Shaping a minibinder for a Hericium alpestre GCR1-like domain

The starting design is a 63-residue minibinder with three helices. Its target is a sequence from the transcription activator GCR1-like domain-containing protein of Hericium alpestre. Nothing here is measured: every structure and outcome is a prediction.

Target: MPDPRTKKRDRLLQKYGETCIAHHEWKLVDNQLVLLYALQAVKTVSDIWIEYSIGLNGFLPVHELEENWGPKWRMNISGIKTEWSCRKPVIAIITELVDKPRWSIDLTLRFLQTAYKSYSARGFYEYIKKAKNRREVIERSNSFP

Starting binder: MTPFEKELQREQRQFDRQLKKNGNDVEKVAAMAFAKLEKTASRSFRTAFLGYVLIRLEQIEAQ

Computed backbone of the complex, before any changes:
């Protein structure tokens, strides 16, 4: 026979729970529940943006986690500070390109897929972390298509 | 604290006040809160608040 306490919890989760949220690990910080997220292994620049803006594989978008909890969503997760430091510059340059006049996320991703086709997510980060290469990406976008 | 956390804390205090007023009937008070929150709050906010509801349920049932 199921525990009656489990039944009330299950009813509350069924009524009010978001399916995608069930995948996150939860941690109590100063009497507030914080949702944690170990960044997923992604291979492409587009997947970095999908993870950030929409959420990947049923998880919350990273931009929501960042806006809501700041660095707390990364607490006590091995290796995550390093991984996040590699994601941020890629997100930043995508954001800058999207903000160009008459540009959009669709045009931005098409540009990057065309002009930097051979770059993995890590490779693209390694390229743009050098300021001259970052400037070259922005300048090259001005003649696209 | 972020503005999100401050608003969540405010909602948590209101939830606790309603529990006291309603004999610690967690499901009743949750229904009242979520009727408002489903119209006004983000999914992230509703999820974090549900976590608090579950913590309070556990505490009440442990008494």

The binder's third helix supplies most of the interface, laying Leu50 and Leu54 against a hydrophobic patch around target Leu13. On one side, Phe4 and Glu5 of the first helix meet target Trp69. On the other, Phe34 of the second helix rests on target Tyr16. Residues belong to the binder unless marked as the target's, and each step starts from the best design so far.

1. p.Ala30Tyr + p.Leu54Asn changes an alanine grazing target Leu12 and Tyr16, and a leucine against target Arg9, Leu12, Leu13 and Trp26. In predicted binding, the pair is an improvement over the start, and it is kept. Tyr30 settles against target Tyr16, while Asn54 retains only target Arg9 and Trp26. The added aromatic contact may outweigh the lost packing, though neither substitution is tested alone.

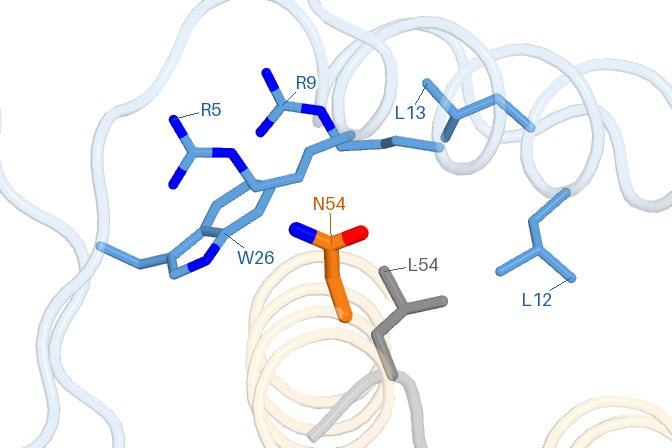
p.Leu54Asn, old side chain gray and new one orange, with target Arg9, Leu12, Leu13 and Trp26 in blue. These views use one predicted model apiece and draw its polar contacts as dashes; the text counts only contacts that most of the models share.

2. p.Phe4Ile + p.Ala48Glu + p.Leu57Arg alters contacts with target Asn68 and Trp69, Leu35 and Trp69, and Lys8, respectively. The trio probably impairs binding severely, and is dropped. No reliable bound arrangement emerges. Burying a charge at position 48 is one plausible cause.

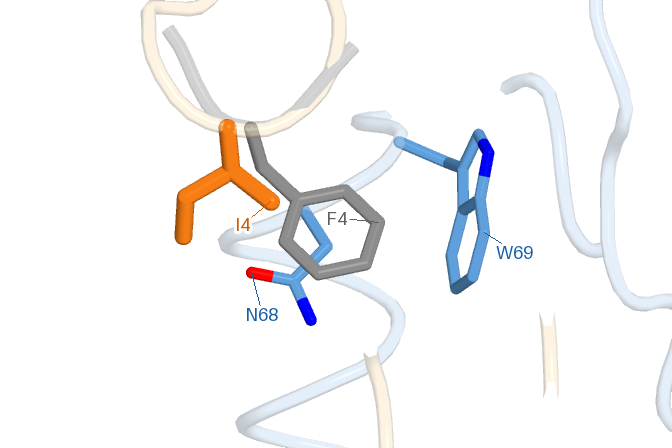
p.Phe4Ile beside target Asn68 and Trp69, overlaid on the earlier pose.

3. p.Leu50Phe + p.Tyr52Ile + p.Ile55Val reshapes the third helix, where Leu50 meets target Leu12, Leu13, Glu18 and Ile21, and the other two cover target Trp26, Leu28 and Leu33. By the model's reckoning, this variant is a far weaker binder, and it is discarded. Its placement is uncertain, perhaps because three shape changes spoil a close fit.

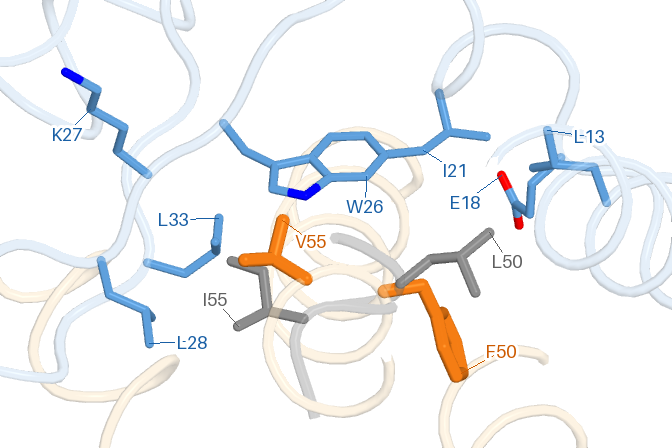
p.Leu50Phe + p.Ile55Val near target Leu13, Ile21, Trp26 and Leu28, overlaid on the earlier pose.

4. p.Gln9Asn + p.Asn54Leu shortens a glutamine brushing target Gln32 and restores leucine beside target Arg9 and Trp26. Probably, this leaves predicted binding about as tight, so neither is kept. Asn9 hydrogen-bonds to target Gln32. Leu54 regains target Leu12 and Leu13 as Leu50 loses them, suggesting an even trade.

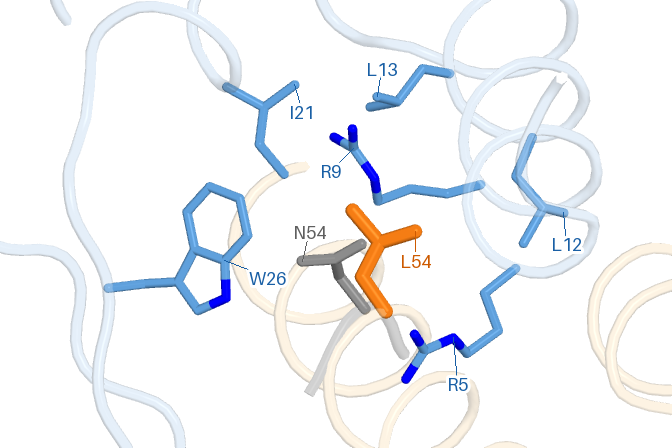
p.Asn54Leu among target Arg9, Leu12, Leu13 and Trp26.

5. p.Phe4Tyr + p.Glu61Leu changes the ring against target Asn68 and Trp69 and the salt-bridge partner of target Lys8. For computed binding, this is a large step backward, and it is dropped. The complex is poorly defined; a crowded hydroxyl or the missing charge pair could be responsible.

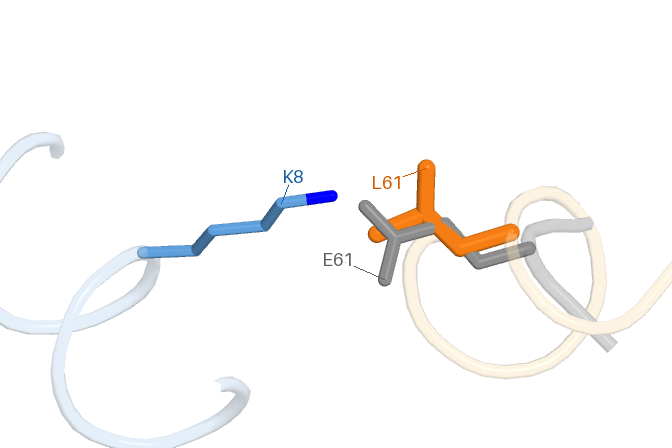
p.Glu61Leu beside target Lys8, overlaid on the earlier pose.

6. p.Gln12Leu + p.Glu58Asp replaces a glutamine hydrogen-bonded to the backbone of target Asn31 and Leu33, and a glutamate skimming target Arg5. The pair is expected to improve binding, and it carries forward. The binder shifts, with Leu12 against target Leu33 and Asp58 in a salt bridge with target Arg9. Either contact, or the new seating, may explain the gain.

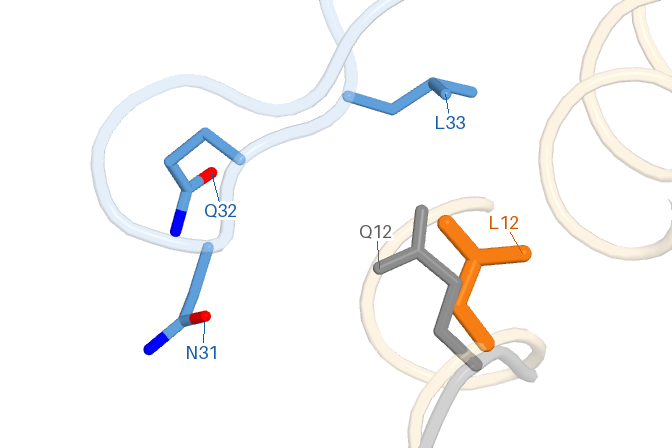
p.Gln12Leu beside target Asn31, Gln32 and Leu33.

7. p.Thr47Ser + p.Asn54Ser trims a threonine touching target Ile21 and Leu60, and an asparagine now without a steady partner. The model rates this variant about as good a binder as the best design so far, which stays. Ser47 loosens its hold while Ser54 reaches target Arg9, so small effects may cancel.

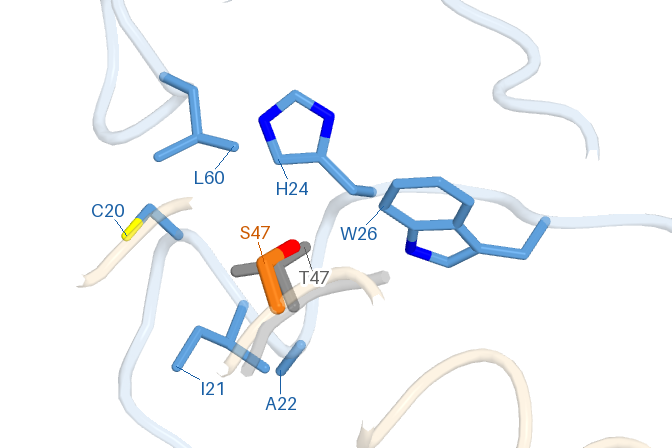
p.Thr47Ser near target Ile21, His24, Trp26 and Leu60.

8. p.Ser44Ile + p.Arg46Leu replaces a serine that touches target Leu60 and hydrogen-bonds to target Glu64, and an arginine against target Cys20. The binder is predicted to hold less tightly, and the pair is dropped. Ile44 spreads onto target Asn68 and Trp69 but cannot make the hydrogen bond, and Leu46 hardly reaches the target. Polar side chains seem better suited here.

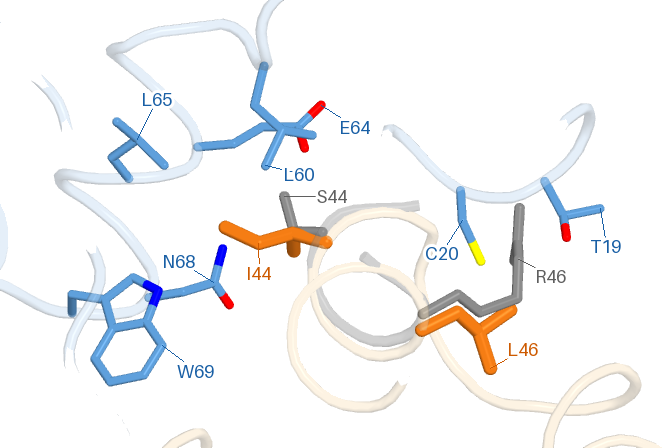
p.Ser44Ile + p.Arg46Leu near target Cys20, Leu60, Glu64 and Trp69.

9. p.Leu8Ala + p.Tyr52Phe shrinks a leucine grazing target Leu33 and removes the hydroxyl from a ring against target Leu28 and Leu33. In modelled binding, this is a major setback, and neither stays. No dependable pose results, and the earlier contacts do not explain so large a loss.

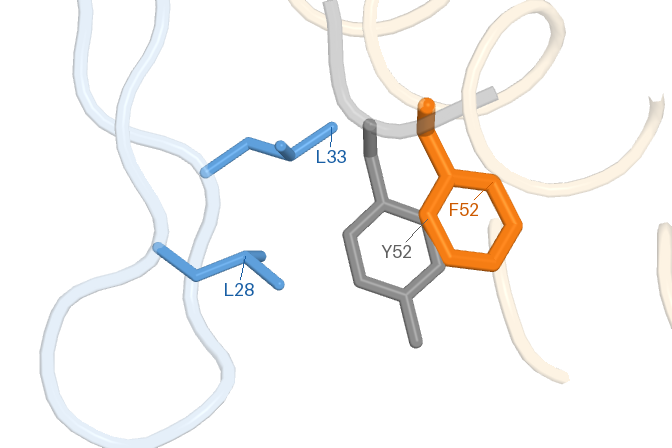
p.Tyr52Phe beside target Leu28 and Leu33.

10. p.Tyr30Ala + p.Leu50Phe + p.Gln59Glu removes a ring lying on target Leu12 and Tyr16, and changes residues lightly touching target Leu13 and Leu28, respectively. The set is predicted to impair binding, and is discarded. Phe50 engages target Leu12, Leu13, Tyr16 and Cys20, but Ala30 makes little contact and the binder's Leu12 leaves target Leu33. Those losses may outweigh the new packing.

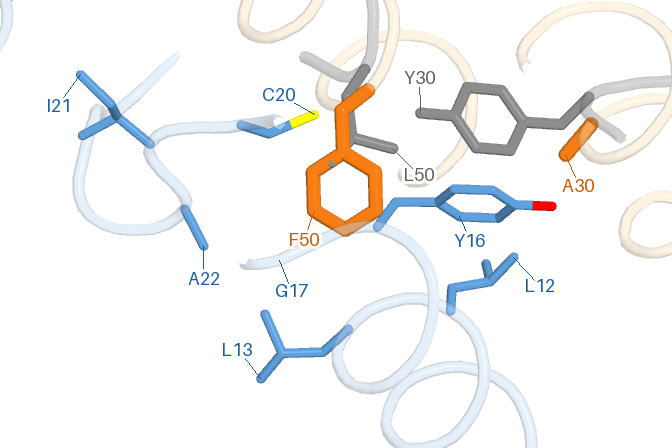
p.Tyr30Ala + p.Leu50Phe near target Leu12, Leu13, Tyr16 and Cys20.

11. p.Gln9His + p.Phe34Leu + p.Arg46Trp alters a hydrogen bond to target Gln32 and packing against target Tyr16 and Cys20, in that order. By the model's reckoning, the variant binds far more weakly, so it is dropped. It has no trustworthy placement; losing the ring at 34 or adding bulk at 46 could be why.

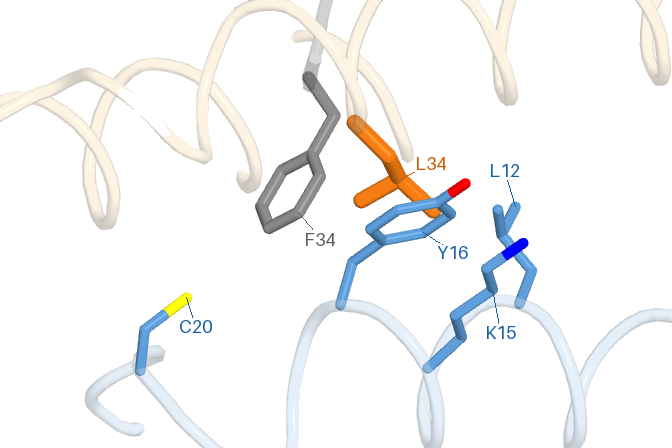
p.Phe34Leu near target Tyr16 and Cys20, overlaid on the earlier pose.

12. p.Ala31Val + p.Gln59Arg enlarges residues that only brush target Tyr16 and Leu28, respectively. Probably, this leaves the modelled binder holding far less tightly, and both are discarded. The pose is unresolved, and such faint contacts offer no clear explanation.

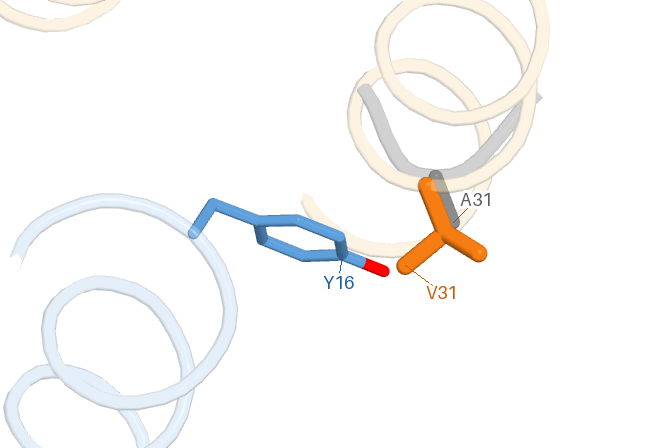
p.Ala31Val beside target Tyr16, overlaid on the earlier pose.

13. p.Glu38Leu + p.Leu50Phe + p.Asn54Leu changes two polar residues lacking steady target contacts and a leucine grazing target Leu13. In predicted binding, this improves on the best design so far, and all three are kept. Leu38 meets target Thr19, Phe50 nestles among target Leu12, Leu13, Tyr16, Cys20 and Ala22, and Leu54 covers target Arg9 and Leu12. Fuller hydrophobic coverage, with Tyr30 still present, is the likely reason, though no single substitution can take the credit.

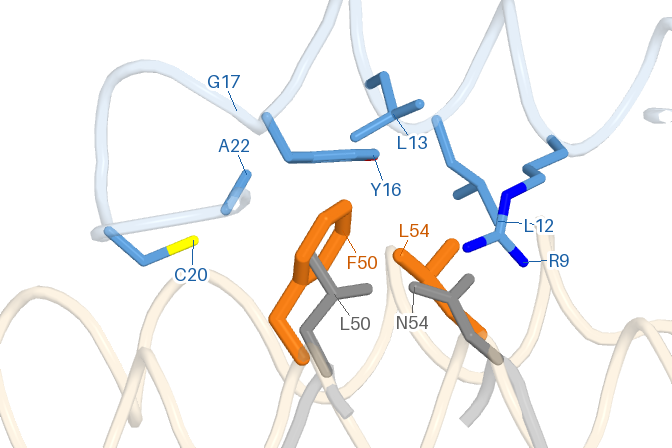
p.Leu50Phe + p.Asn54Leu among target Arg9, Leu12, Leu13, Tyr16 and Cys20.

14. p.Leu8Glu + p.Phe34Val changes a leucine skimming target Leu33 and the ring against target Tyr16 and Thr19. The pair is expected to impair binding greatly, and is dropped. No convincing complex forms. Valine may be too short to replace the ring, and glutamate may suit its greasy surroundings poorly.

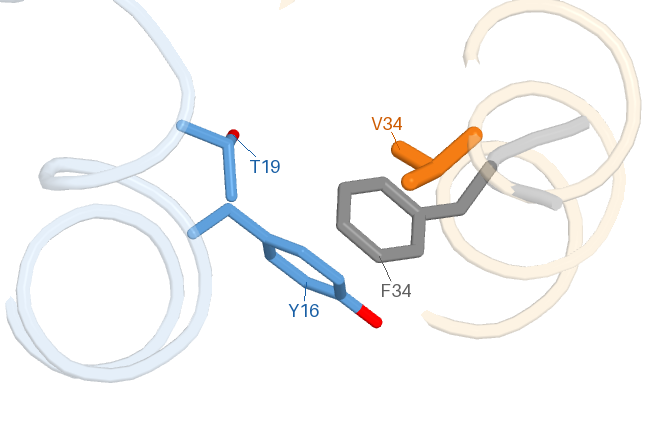
p.Phe34Val beside target Tyr16 and Thr19, overlaid on the earlier pose.

15. p.Phe4Leu + p.Gln59Asn replaces the ring on target Asn68 and Trp69 and shortens a glutamine just reaching target Leu28. The model makes this a much weaker binder, and neither stays. The pose is uncertain, but the lost ring is the likelier cause, since Gln59 offers little contact.

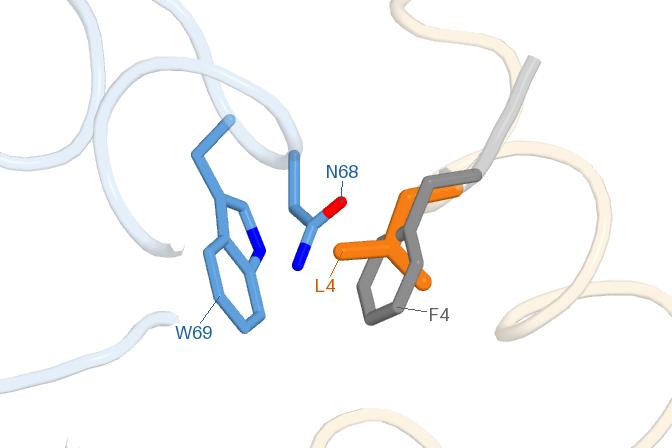
p.Phe4Leu beside target Asn68 and Trp69, overlaid on the earlier pose.

16. p.Met1Leu + p.Phe4Val + p.Phe50Thr changes a methionine brushing target Lys72, the ring on target Trp69 and the ring in the patch around target Leu13. This leaves predicted binding far looser, and the set is discarded. The binder finds no clear seat, plausibly because small branched side chains cannot fill either aromatic site.

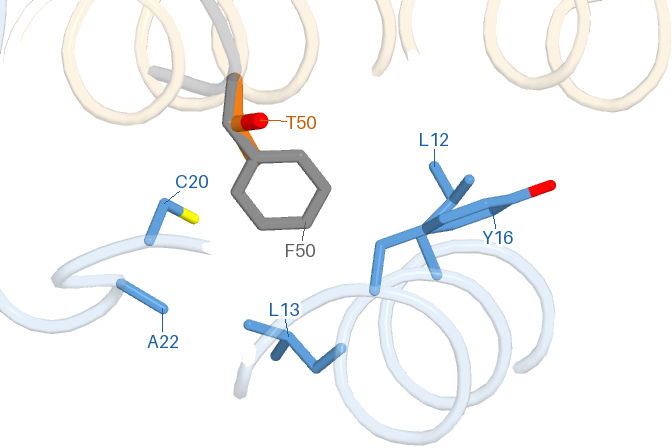
p.Phe50Thr among target Leu12, Leu13, Tyr16 and Cys20, overlaid on the earlier pose.

17. p.Glu5Val + p.Thr47Tyr + p.Leu54Gln alters a salt bridge to target Lys72, a hydrogen bond to the backbone of target Ile21, and packing against target Arg9 and Leu12. In computed binding, this is a long step backward, and it is dropped. No reliable pose remains. Tyrosine may overfill the threonine's niche, although the other changes could also hurt.

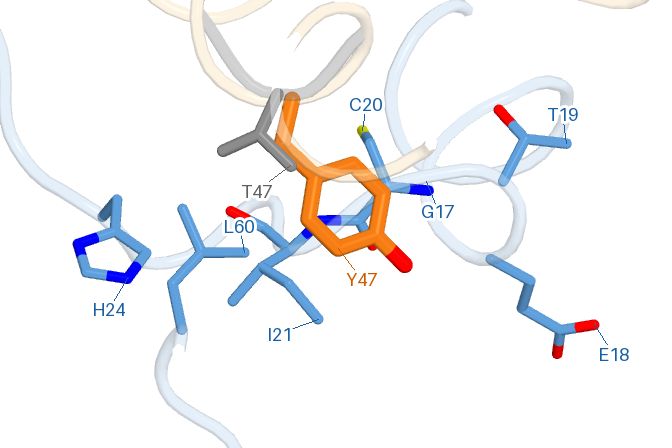
p.Thr47Tyr near target Ile21, His24 and Leu60, overlaid on the earlier pose.

18. p.Phe4Trp + p.Leu38Ala enlarges the ring on target Asn68 and Trp69 and trims the leucine on target Thr19. The pair is predicted to impair binding sharply, and neither is kept. Placement is again doubtful; tryptophan may be too bulky, or alanine too small.

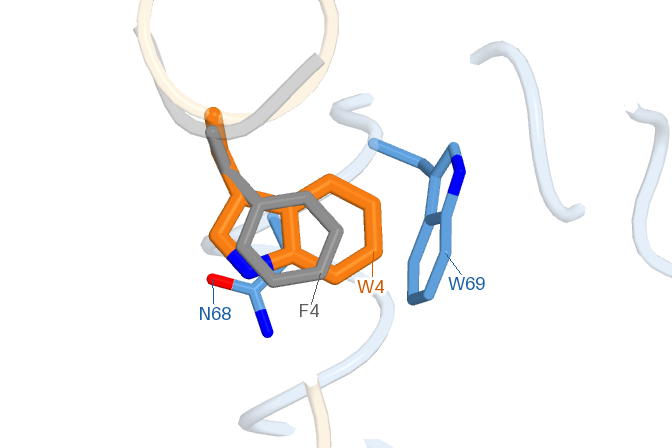
p.Phe4Trp beside target Asn68 and Trp69, overlaid on the earlier pose.

The best design overall comes from step 13 and carries p.Gln12Leu + p.Ala30Tyr + p.Glu38Leu + p.Leu50Phe + p.Glu58Asp, with position 54 back at leucine. It is predicted to bind far better than the start, through a confidently modelled interface.

Final binder: MTPFEKELQRELRQFDRQLKKNGNDVEKVYAMAFAKLLKTASRSFRTAFFGYVLIRLDQIEAQ

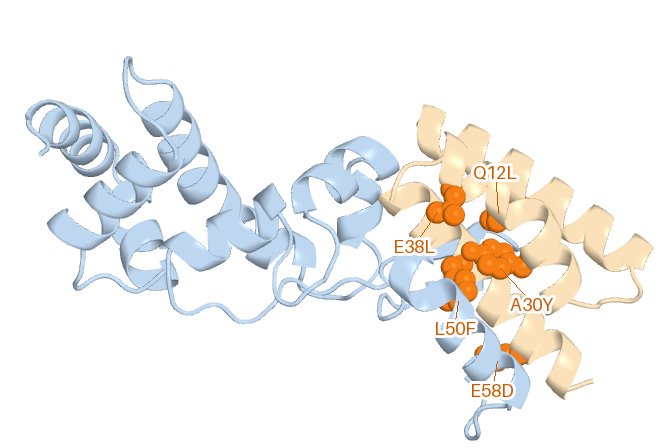
The final complex, target pale blue and binder pale orange, with side chains that differ from the start as orange spheres.

For this target, the predictions favor broad hydrophobic cover of its Leu12, Leu13, Tyr16 and Thr19, supplied by aromatic rings at binder positions 30, 34 and 50 and leucines at 38 and 54. The binder's Leu12, Tyr52 and Ile55 cover the target's strands, while Phe4 and the small Ala48 meet target Trp69. Around this packing, the favored design keeps small hydrogen-bonding residues at 44 and 47, acidic residues at 5, 27, 58 and 61 facing target Lys72, Arg11, Arg9 and Lys8, and Arg43 facing target Glu64.

The predictions discourage replacing Phe4, since every variant that does so fares far worse. They also disfavor shrinking the rings at 34 and 50, adding bulk at 44 or 47, and placing a charge at 48. Each of these changes comes with other substitutions, so the warnings about individual positions remain inferences.